The target was a DUF3107 domain-containing protein from Deinococcus, possibly a single domain of it, and the binder was an antibody Fv.

Target sequence: MTTKLRIIQIDREEIVIKAATDQVIAEAREAMTSAQGVLTLEKKGWVYHLAGRHIIRLEVEHEDEQDEQKA

Starting design: VH: QVQLQQSGPRLVRPSQTLSLTCAISGDSINKRGNFWSWIRQSPSRGLEWLGRTHARDPDKDDYAVSVKSRITVNPDTSRNQFTLQLNSVTPEDTALYYCARVNGSLGGLGYAFDYWGQGTLVTVSS VL: QSALTQPASVSGSPGQSITISCTGTSSDGVRYDEVSWYQQHPDKAPKVLLYEVSKRPSGVSSRFSGSKSGNTASLTISGLQAEDQADYHCSSSISFGRYVFGGGTKLTVL

A model of the two together, with the target as the first chain:
Amino acid sequence: MTTKLRIIQIDREEIVIKAATDQVIAEAREAMTSAQGVLTLEKKGWVYHLAGRHIIRLEVEHEDEQDEQKA
Amino acid sequence: QVQLQQSGPRLVRPSQTLSLTCAISGDSINKRGNFWSWIRQSPSRGLEWLGRTHARDPDKDDYAVSVKSRITVNPDTSRNQFTLQLNSVTPEDTALYYCARVNGSLGGLGYAFDYWGQGTLVTVSS
Amino acid sequence: QSALTQPASVSGSPGQSITISCTGTSSDGVRYDEVSWYQQHPDKAPKVLLYEVSKRPSGVSSRFSGSKSGNTASLTISGLQAEDQADYHCSSSISFGRYVFGGGTKLTVL
Repeated sequence: MTTKLRIIQIDREEIVIKAATDQVIAEAREAMTSAQGVLTLEKKGWVYHLAGRHIIRLEVEHEDEQDEQKA
Repeated sequence: QVQLQQSGPRLVRPSQTLSLTCAISGDSINKRGNFWSWIRQSPSRGLEWLGRTHARDPDKDDYAVSVKSRITVNPDTSRNQFTLQLNSVTPEDTALYYCARVNGSLGGLGYAFDYWGQGTLVTVSS
Repeated sequence: QSALTQPASVSGSPGQSITISCTGTSSDGVRYDEVSWYQQHPDKAPKVLLYEVSKRPSGVSSRFSGSKSGNTASLTISGLQAEDQADYHCSSSISFGRYVFGGGTKLTVL
């Protein structure tokens, strides 16, 4: 089972993390709770510092691939 | 202006793979804000979104649960086009298939499908 | 079956206003602030009429307006005209860029 995190910003830019840790998800929620909150992420060789006040939505999905992956 | 031109066969036999292509003119498949979808329409189910691709970030690809095990949507940046492959088709996959764009940038129409292809009626029968 | 319920048909006379509803359930995951509406004439692809509930793209008549209340979005067509006779579809996003459509509504102009 993997956990997918989708971060949607005020300009509709999406950042998707296919195998997000509980720590990253908790940090994303924490960053949204204050005017000075910052979420730091690393993806594809870039380090992102996202202002929490610019994150409008977090989507968290626990993927179950067993039934949908059978062919 | 932006135009989506579809191509592909109109008759597919059961158990085979349905393959369609959507060619894009007046826009680039590789823009950060662009998402490219396949949607189908039948009398019994109406409009049904099937899946999307993002040419710059495959992590943003996703598929409808009902077809997730059988579907692939692939961008081809060199040809400015994207494809649908739907495996193991049955007569229930008979539908009018559309490709469509979402432009999620601030100048776009949110999550709405702002440009659509002309439609391709695909019949699945033996 | 659709997560969004629309009436199968609606009718009105020229000059009247009509309203088409698009209703989900409270647990459906649908983003009611992201509802869009599409007009589809026979043998044509759908064309976007409204996005984000009530916003009109350039070139769409102000006779088309949208609203929402709770888990219901509504499309209102004022000053009904013969060319408004078409199918109307609502749509919205759910999680991770997935989308759902309503079942569609056939509008007949009497």

The site lay mostly on strands and was highly charged. It included an acidic group (Asp11, Glu13, Glu14) around Arg12, a patch of Val16, Lys18, Lys43 and Lys44, and a mixed surface of Lys4, Arg6, Arg57, Glu59 and Glu61. Binder residues are marked HC (heavy chain) or LC (light chain) and numbered sequentially along each chain. All structures and binding effects here, however plausible, were computed rather than measured. Each trial was compared with the baseline, the best design up to that point.

Trial 1 changed HC Lys60 to Leu, and the prediction, in a word, was neutral. The lysine had formed a salt bridge with target Glu13 and a hydrogen bond to the Glu14 backbone. Leucine gave up both but rested against target Glu14 and Val16, while LC Glu34 gained a salt bridge to target Arg57. These gains may have offset the losses. The baseline stayed.

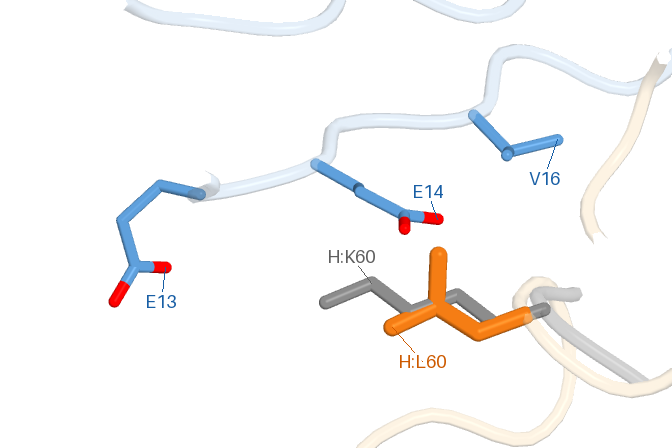
HC Lys60 to Leu, with the old side chain gray, the new one orange, and target Glu13, Glu14 and Val16 blue. The close-ups each come from a single predicted structure, whose polar contacts are dashed; the discussion ignores those that don't recur across predictions.

In trial 2, modeling suggested that HC Arg52 to Trp greatly loosened binding. The arginine had paired with target Glu14, despite lying near target Arg6. No reliable pose emerged for the variant, so the lost salt bridge and the bulky indole were only possible causes.

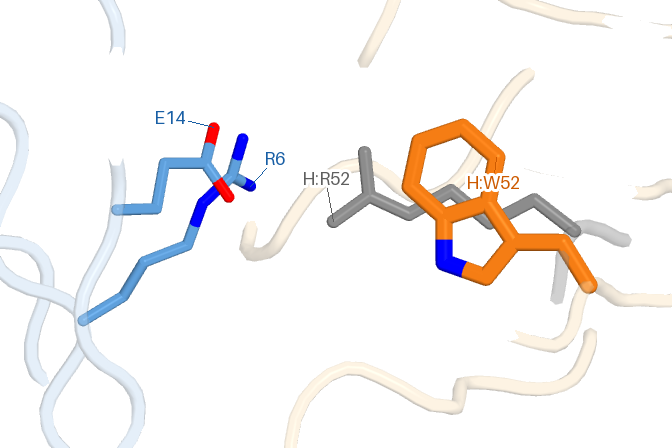
HC Arg52 to Trp beside target Arg6 and Glu14.

The trial 3 variant, HC Asp57 to Tyr with LC Phe96 to His, showed far poorer predicted binding. The aspartate had bridged target Lys43 and Lys44. The phenylalanine had lain across target Lys4 to Arg6 and Glu59 to Glu61, adding backbone hydrogen bonds. The variant could not be placed with confidence, and losing either the charge or the broad packing might have been responsible.

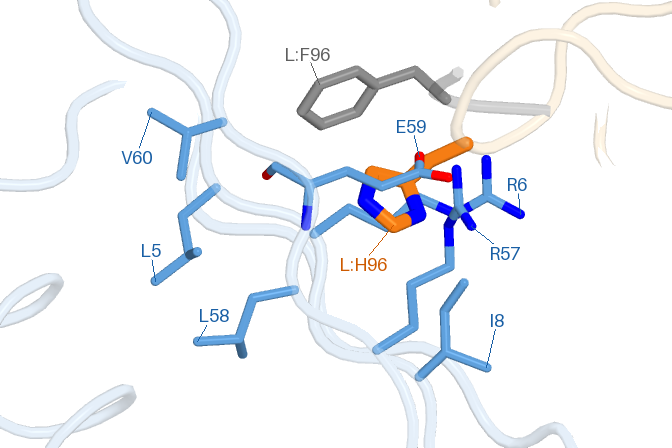
LC Phe96 to His, overlaid on the baseline pose near target Leu5, Arg6, Glu59 and Val60.

Trial 4 paired LC Glu34 to Arg with LC Arg98 to His, and the computed verdict was simply worse. LC Glu34 had no steady contact in the baseline, whereas LC Arg98 had a salt bridge to target Glu61. Mostly uncharged histidine would probably replace that poorly, but the pose was uncertain and neither mutation was tested alone.

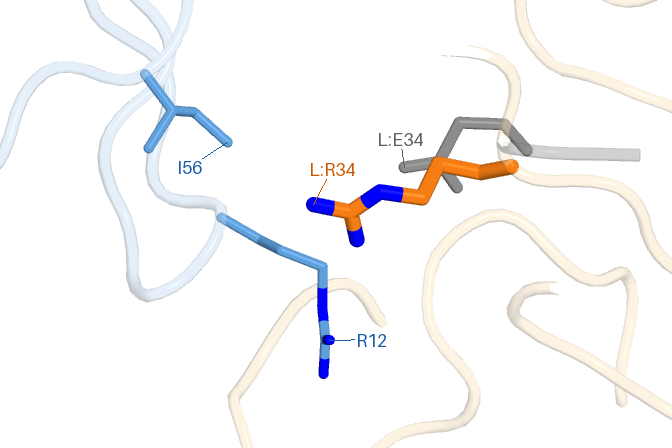
LC Glu34 to Arg with target Arg12 and Ile56.

In trial 5, the calculation suggested that HC Asp57 to Gln with LC Arg31 to Glu weakened binding sharply. No dependable pose was found. The first mutation removed the charge that had paired with target Lys43 and Lys44, and the second reversed the one paired with target Glu59, so either could have hurt.

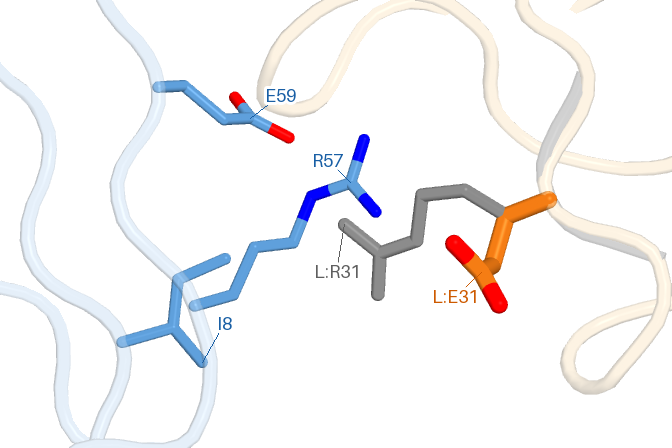
LC Arg31 to Glu, overlaid on the baseline pose near target Ile8, Arg57 and Glu59.

The trial 6 variant, HC Tyr111 to Asn with LC Arg31 to Ile, showed essentially unchanged predicted binding and was not kept. The tyrosine had only grazed the target, and asparagine made no lasting contact. Isoleucine merely brushed target Arg57. It lost the arginine's salt bridge to target Glu59 but also removed a positive charge near target Arg6 and Arg57, effects that perhaps canceled.

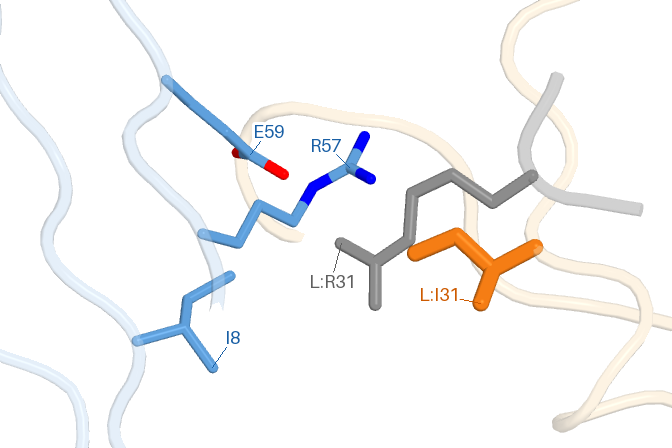
LC Arg31 to Ile with target Ile8, Arg57 and Glu59.

Trial 7 combined HC Lys60 to Glu with LC Gly97 to Ser, and the prediction, in short, was much worse. The glycine had lightly touched target Arg6, and the lysine had engaged target Glu13 and Glu14. Repulsion from those acids seemed a likely cause, although there was no trustworthy pose to confirm it.

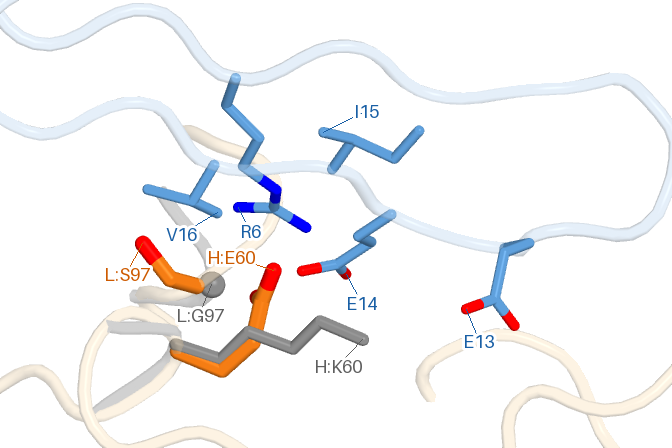
HC Lys60 to Glu and LC Gly97 to Ser, overlaid on the baseline pose near target Arg6, Glu13 and Glu14.

In trial 8, the modeled complex suggested that HC Gly33 to Phe tightened binding, and this became the baseline. Glycine at this CDR-H1 position had made no stable contact, whereas the ring packed against target Arg12 and Glu13, presumably using the nonpolar stems of their side chains. Elsewhere, HC Arg32 gained a salt bridge to target Asp11, LC Glu34 gained one to target Arg57, and HC Leu106 reached target Arg12.

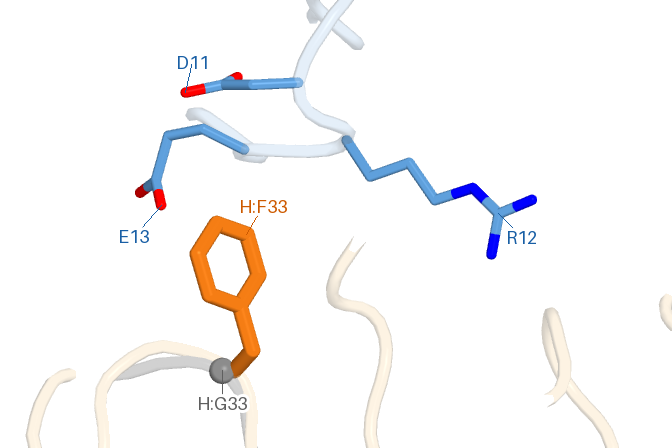
HC Gly33 to Phe with target Asp11, Arg12 and Glu13.

The trial 9 variant, HC Lys60 to Arg with HC Leu106 to Ile, showed about the same computed binding and was set aside. Arginine reproduced the lysine's contacts with target Glu13 and Glu14. Isoleucine lost the leucine's packing against target Asp11 and Arg12, which suggested that this packing contributed little.

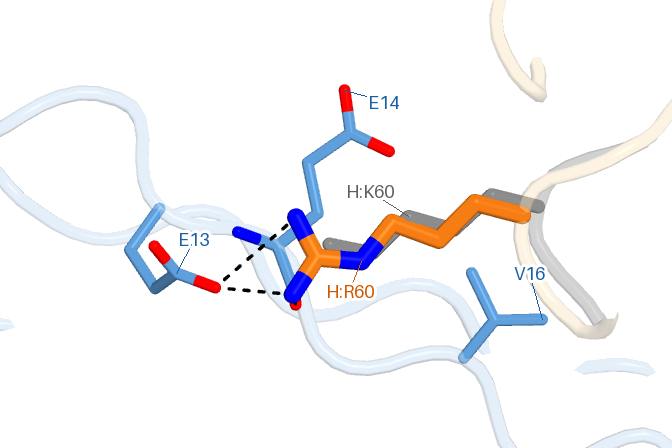
HC Lys60 to Arg with target Glu13, Glu14 and Val16.

Trial 10 made HC Gly104 to Thr and LC Ile94 to Leu, and the one-word prediction was better. Both were carried forward. Where glycine had only skimmed target Arg12, threonine packed against it and formed a backbone hydrogen bond. Also in CDR-H3, HC Tyr111 settled onto that arginine, while HC Leu106 lost its packing. LC Leu94 just reached target Arg6, where isoleucine had made no steady contact. The contacts pointed toward the threonine, but its share was not isolated.

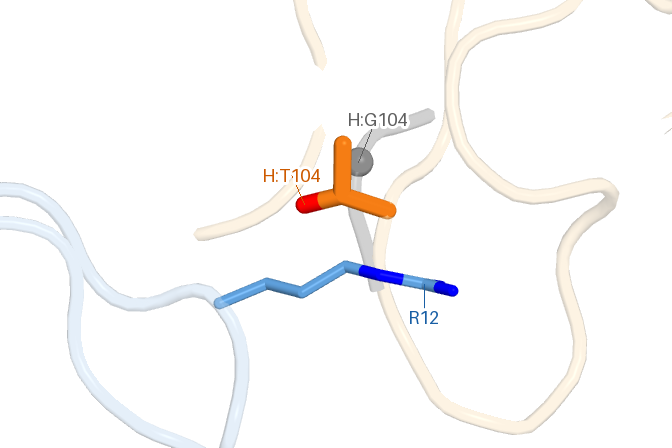
HC Gly104 to Thr beside target Arg12.

In trial 11, the model indicated that HC Asp59 to Gln loosened binding. Aspartate had nestled against target Val16, Lys18 and Lys43, forming a salt bridge with the last. The neutral amide kept only glancing contacts there, and new packing of LC Phe96 against target Val16 apparently did not compensate.

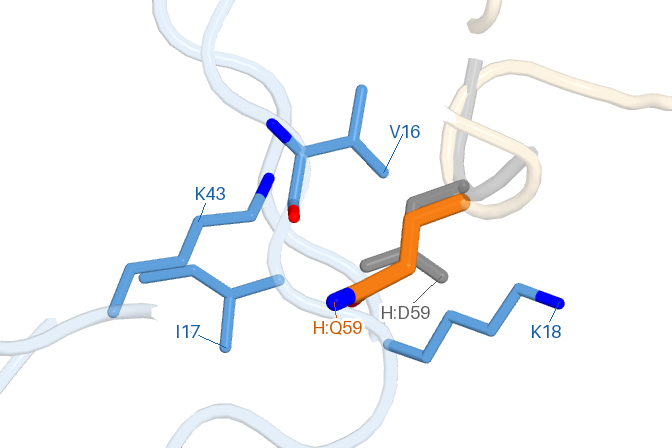
HC Asp59 to Gln with target Val16, Ile17, Lys18 and Lys43.

The trial 12 variant, HC Lys60 to Glu alone, showed far poorer predicted binding. Glutamate lay against target Glu14 and Val16, but lost the lysine's polar contacts and brought a negative charge close to Glu14. A new hydrogen bond from HC Tyr111 to that target residue did not rescue it. Since leucine had been tolerated on an earlier baseline, repulsion seemed a better explanation than the missing salt bridge.

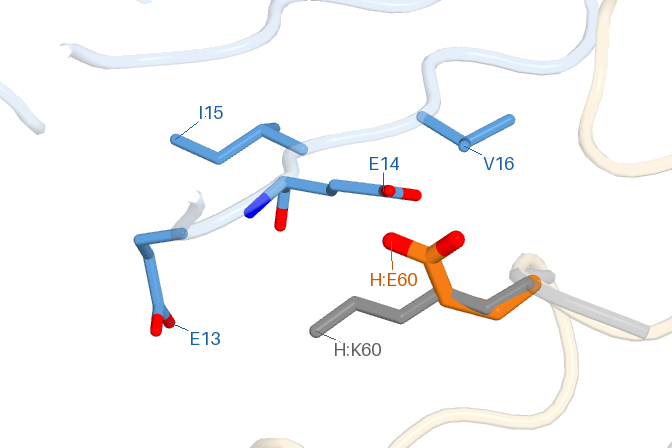
HC Lys60 to Glu with target Glu13, Glu14, Ile15 and Val16.

Trial 13 joined HC Asp59 to Glu with HC Tyr111 to Asp, and the computed result, put briefly, was much worse. The longer glutamate kept the salt bridge to target Lys43 but no longer packed against Val16. HC Asp111 exchanged the tyrosine's packing on target Arg12 for a salt bridge, and HC Thr104 lost its packing there too. Close fit may have mattered more than the added charge pair, though the two mutations could not be separated.

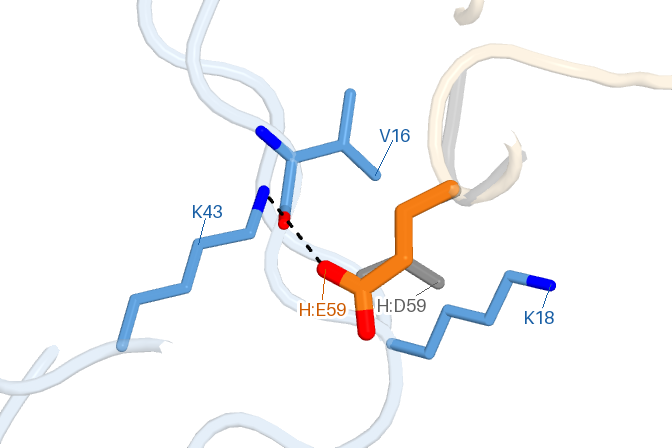
HC Asp59 to Glu with target Val16, Lys18 and Lys43.

In trial 14, the modeled complex suggested that LC Ser95 to Asp left binding about as it was, so the baseline stood. Serine had made only faint contact with target Arg6 and Glu59. Aspartate pressed against that glutamate, and their like charges plausibly canceled any benefit.

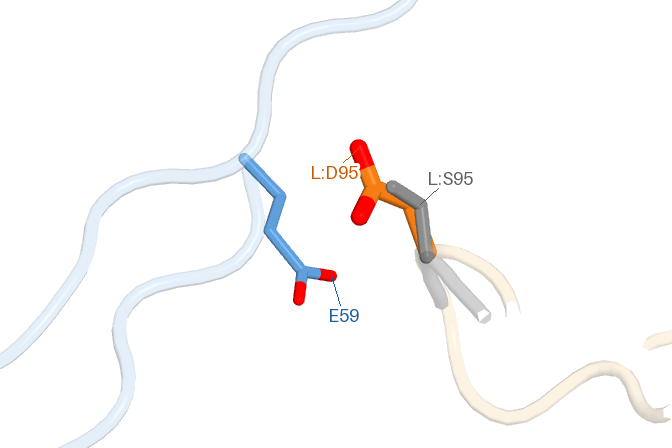
LC Ser95 to Asp beside target Glu59.

The trial 15 variant, HC Pro58 to Asp with LC Arg31 to Tyr, showed better predicted binding, and both mutations were kept. Tyrosine lay against target Arg57 and Glu59 and replaced the salt bridge to Glu59 with a hydrogen bond, without placing a positive charge near target Arg6 and Arg57. HC Asp58, like the proline, made only slight contact, though its charge may have suited target Lys18 and Lys44. LC Ser95 gained packing against target Glu59, while HC Arg32 lost packing against target Glu13. Either mutation could have supplied the gain.

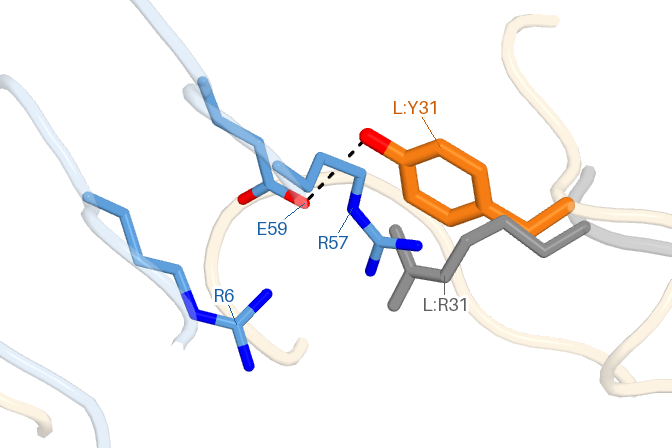
LC Arg31 to Tyr with target Arg6, Arg57 and Glu59.

The best design thus carried HC Gly33 to Phe, HC Pro58 to Asp, HC Gly104 to Thr, LC Arg31 to Tyr and LC Ile94 to Leu. It was predicted to bind far better than the start, with a confidently modeled interface.

Final design: VH: QVQLQQSGPRLVRPSQTLSLTCAISGDSINKRFNFWSWIRQSPSRGLEWLGRTHARDDDKDDYAVSVKSRITVNPDTSRNQFTLQLNSVTPEDTALYYCARVNTSLGGLGYAFDYWGQGTLVTVSS VL: QSALTQPASVSGSPGQSITISCTGTSSDGVYYDEVSWYQQHPDKAPKVLLYEVSKRPSGVSSRFSGSKSGNTASLTISGLQAEDQADYHCSSSLSFGRYVFGGGTKLTVL

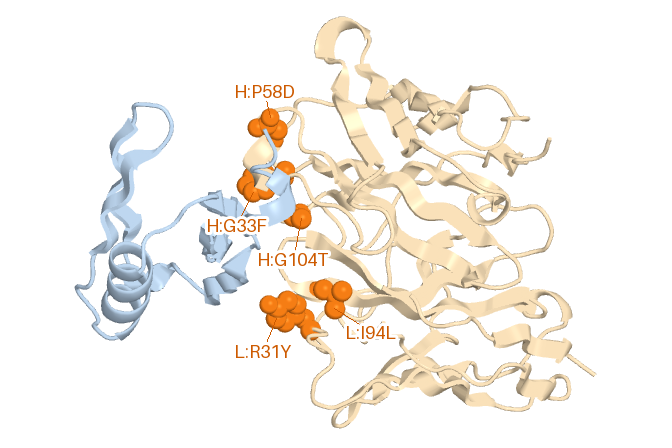
The whole final complex, with the target pale blue, the binder pale orange, and side chains that differ from the start as orange spheres.

Overall, the predictions favored matching charge patch by patch. Basic HC Arg32, Arg52 and Lys60 faced the target's Asp11, Glu13 and Glu14 group, while acidic HC Asp57 and Asp59 faced the patch around target Lys43 and Lys44. Further salt bridges joined HC Asp62 to target Lys4, and LC Glu34, Glu52 and Arg98 to target Arg57, Arg12 and Glu61, respectively. Within that frame, the models favored uncharged side chains lying against charged ones: an aromatic ring at HC 33 by target Glu13, threonine and tyrosine at HC 104 and 111 by target Arg12, tyrosine at LC 31 by target Arg57 and Glu59, and LC Phe96 across the strands. Of the retained mutations, only HC Gly33 to Phe was tested alone. The predictions argued against an acid at HC 60, tryptophan at HC 52 and a neutral amide at HC 59. Less certainly, because the mutations came in pairs, they also disfavored replacing HC Asp57, LC Glu34, LC Phe96 or LC Arg98, and giving up snug packing for an extra salt bridge.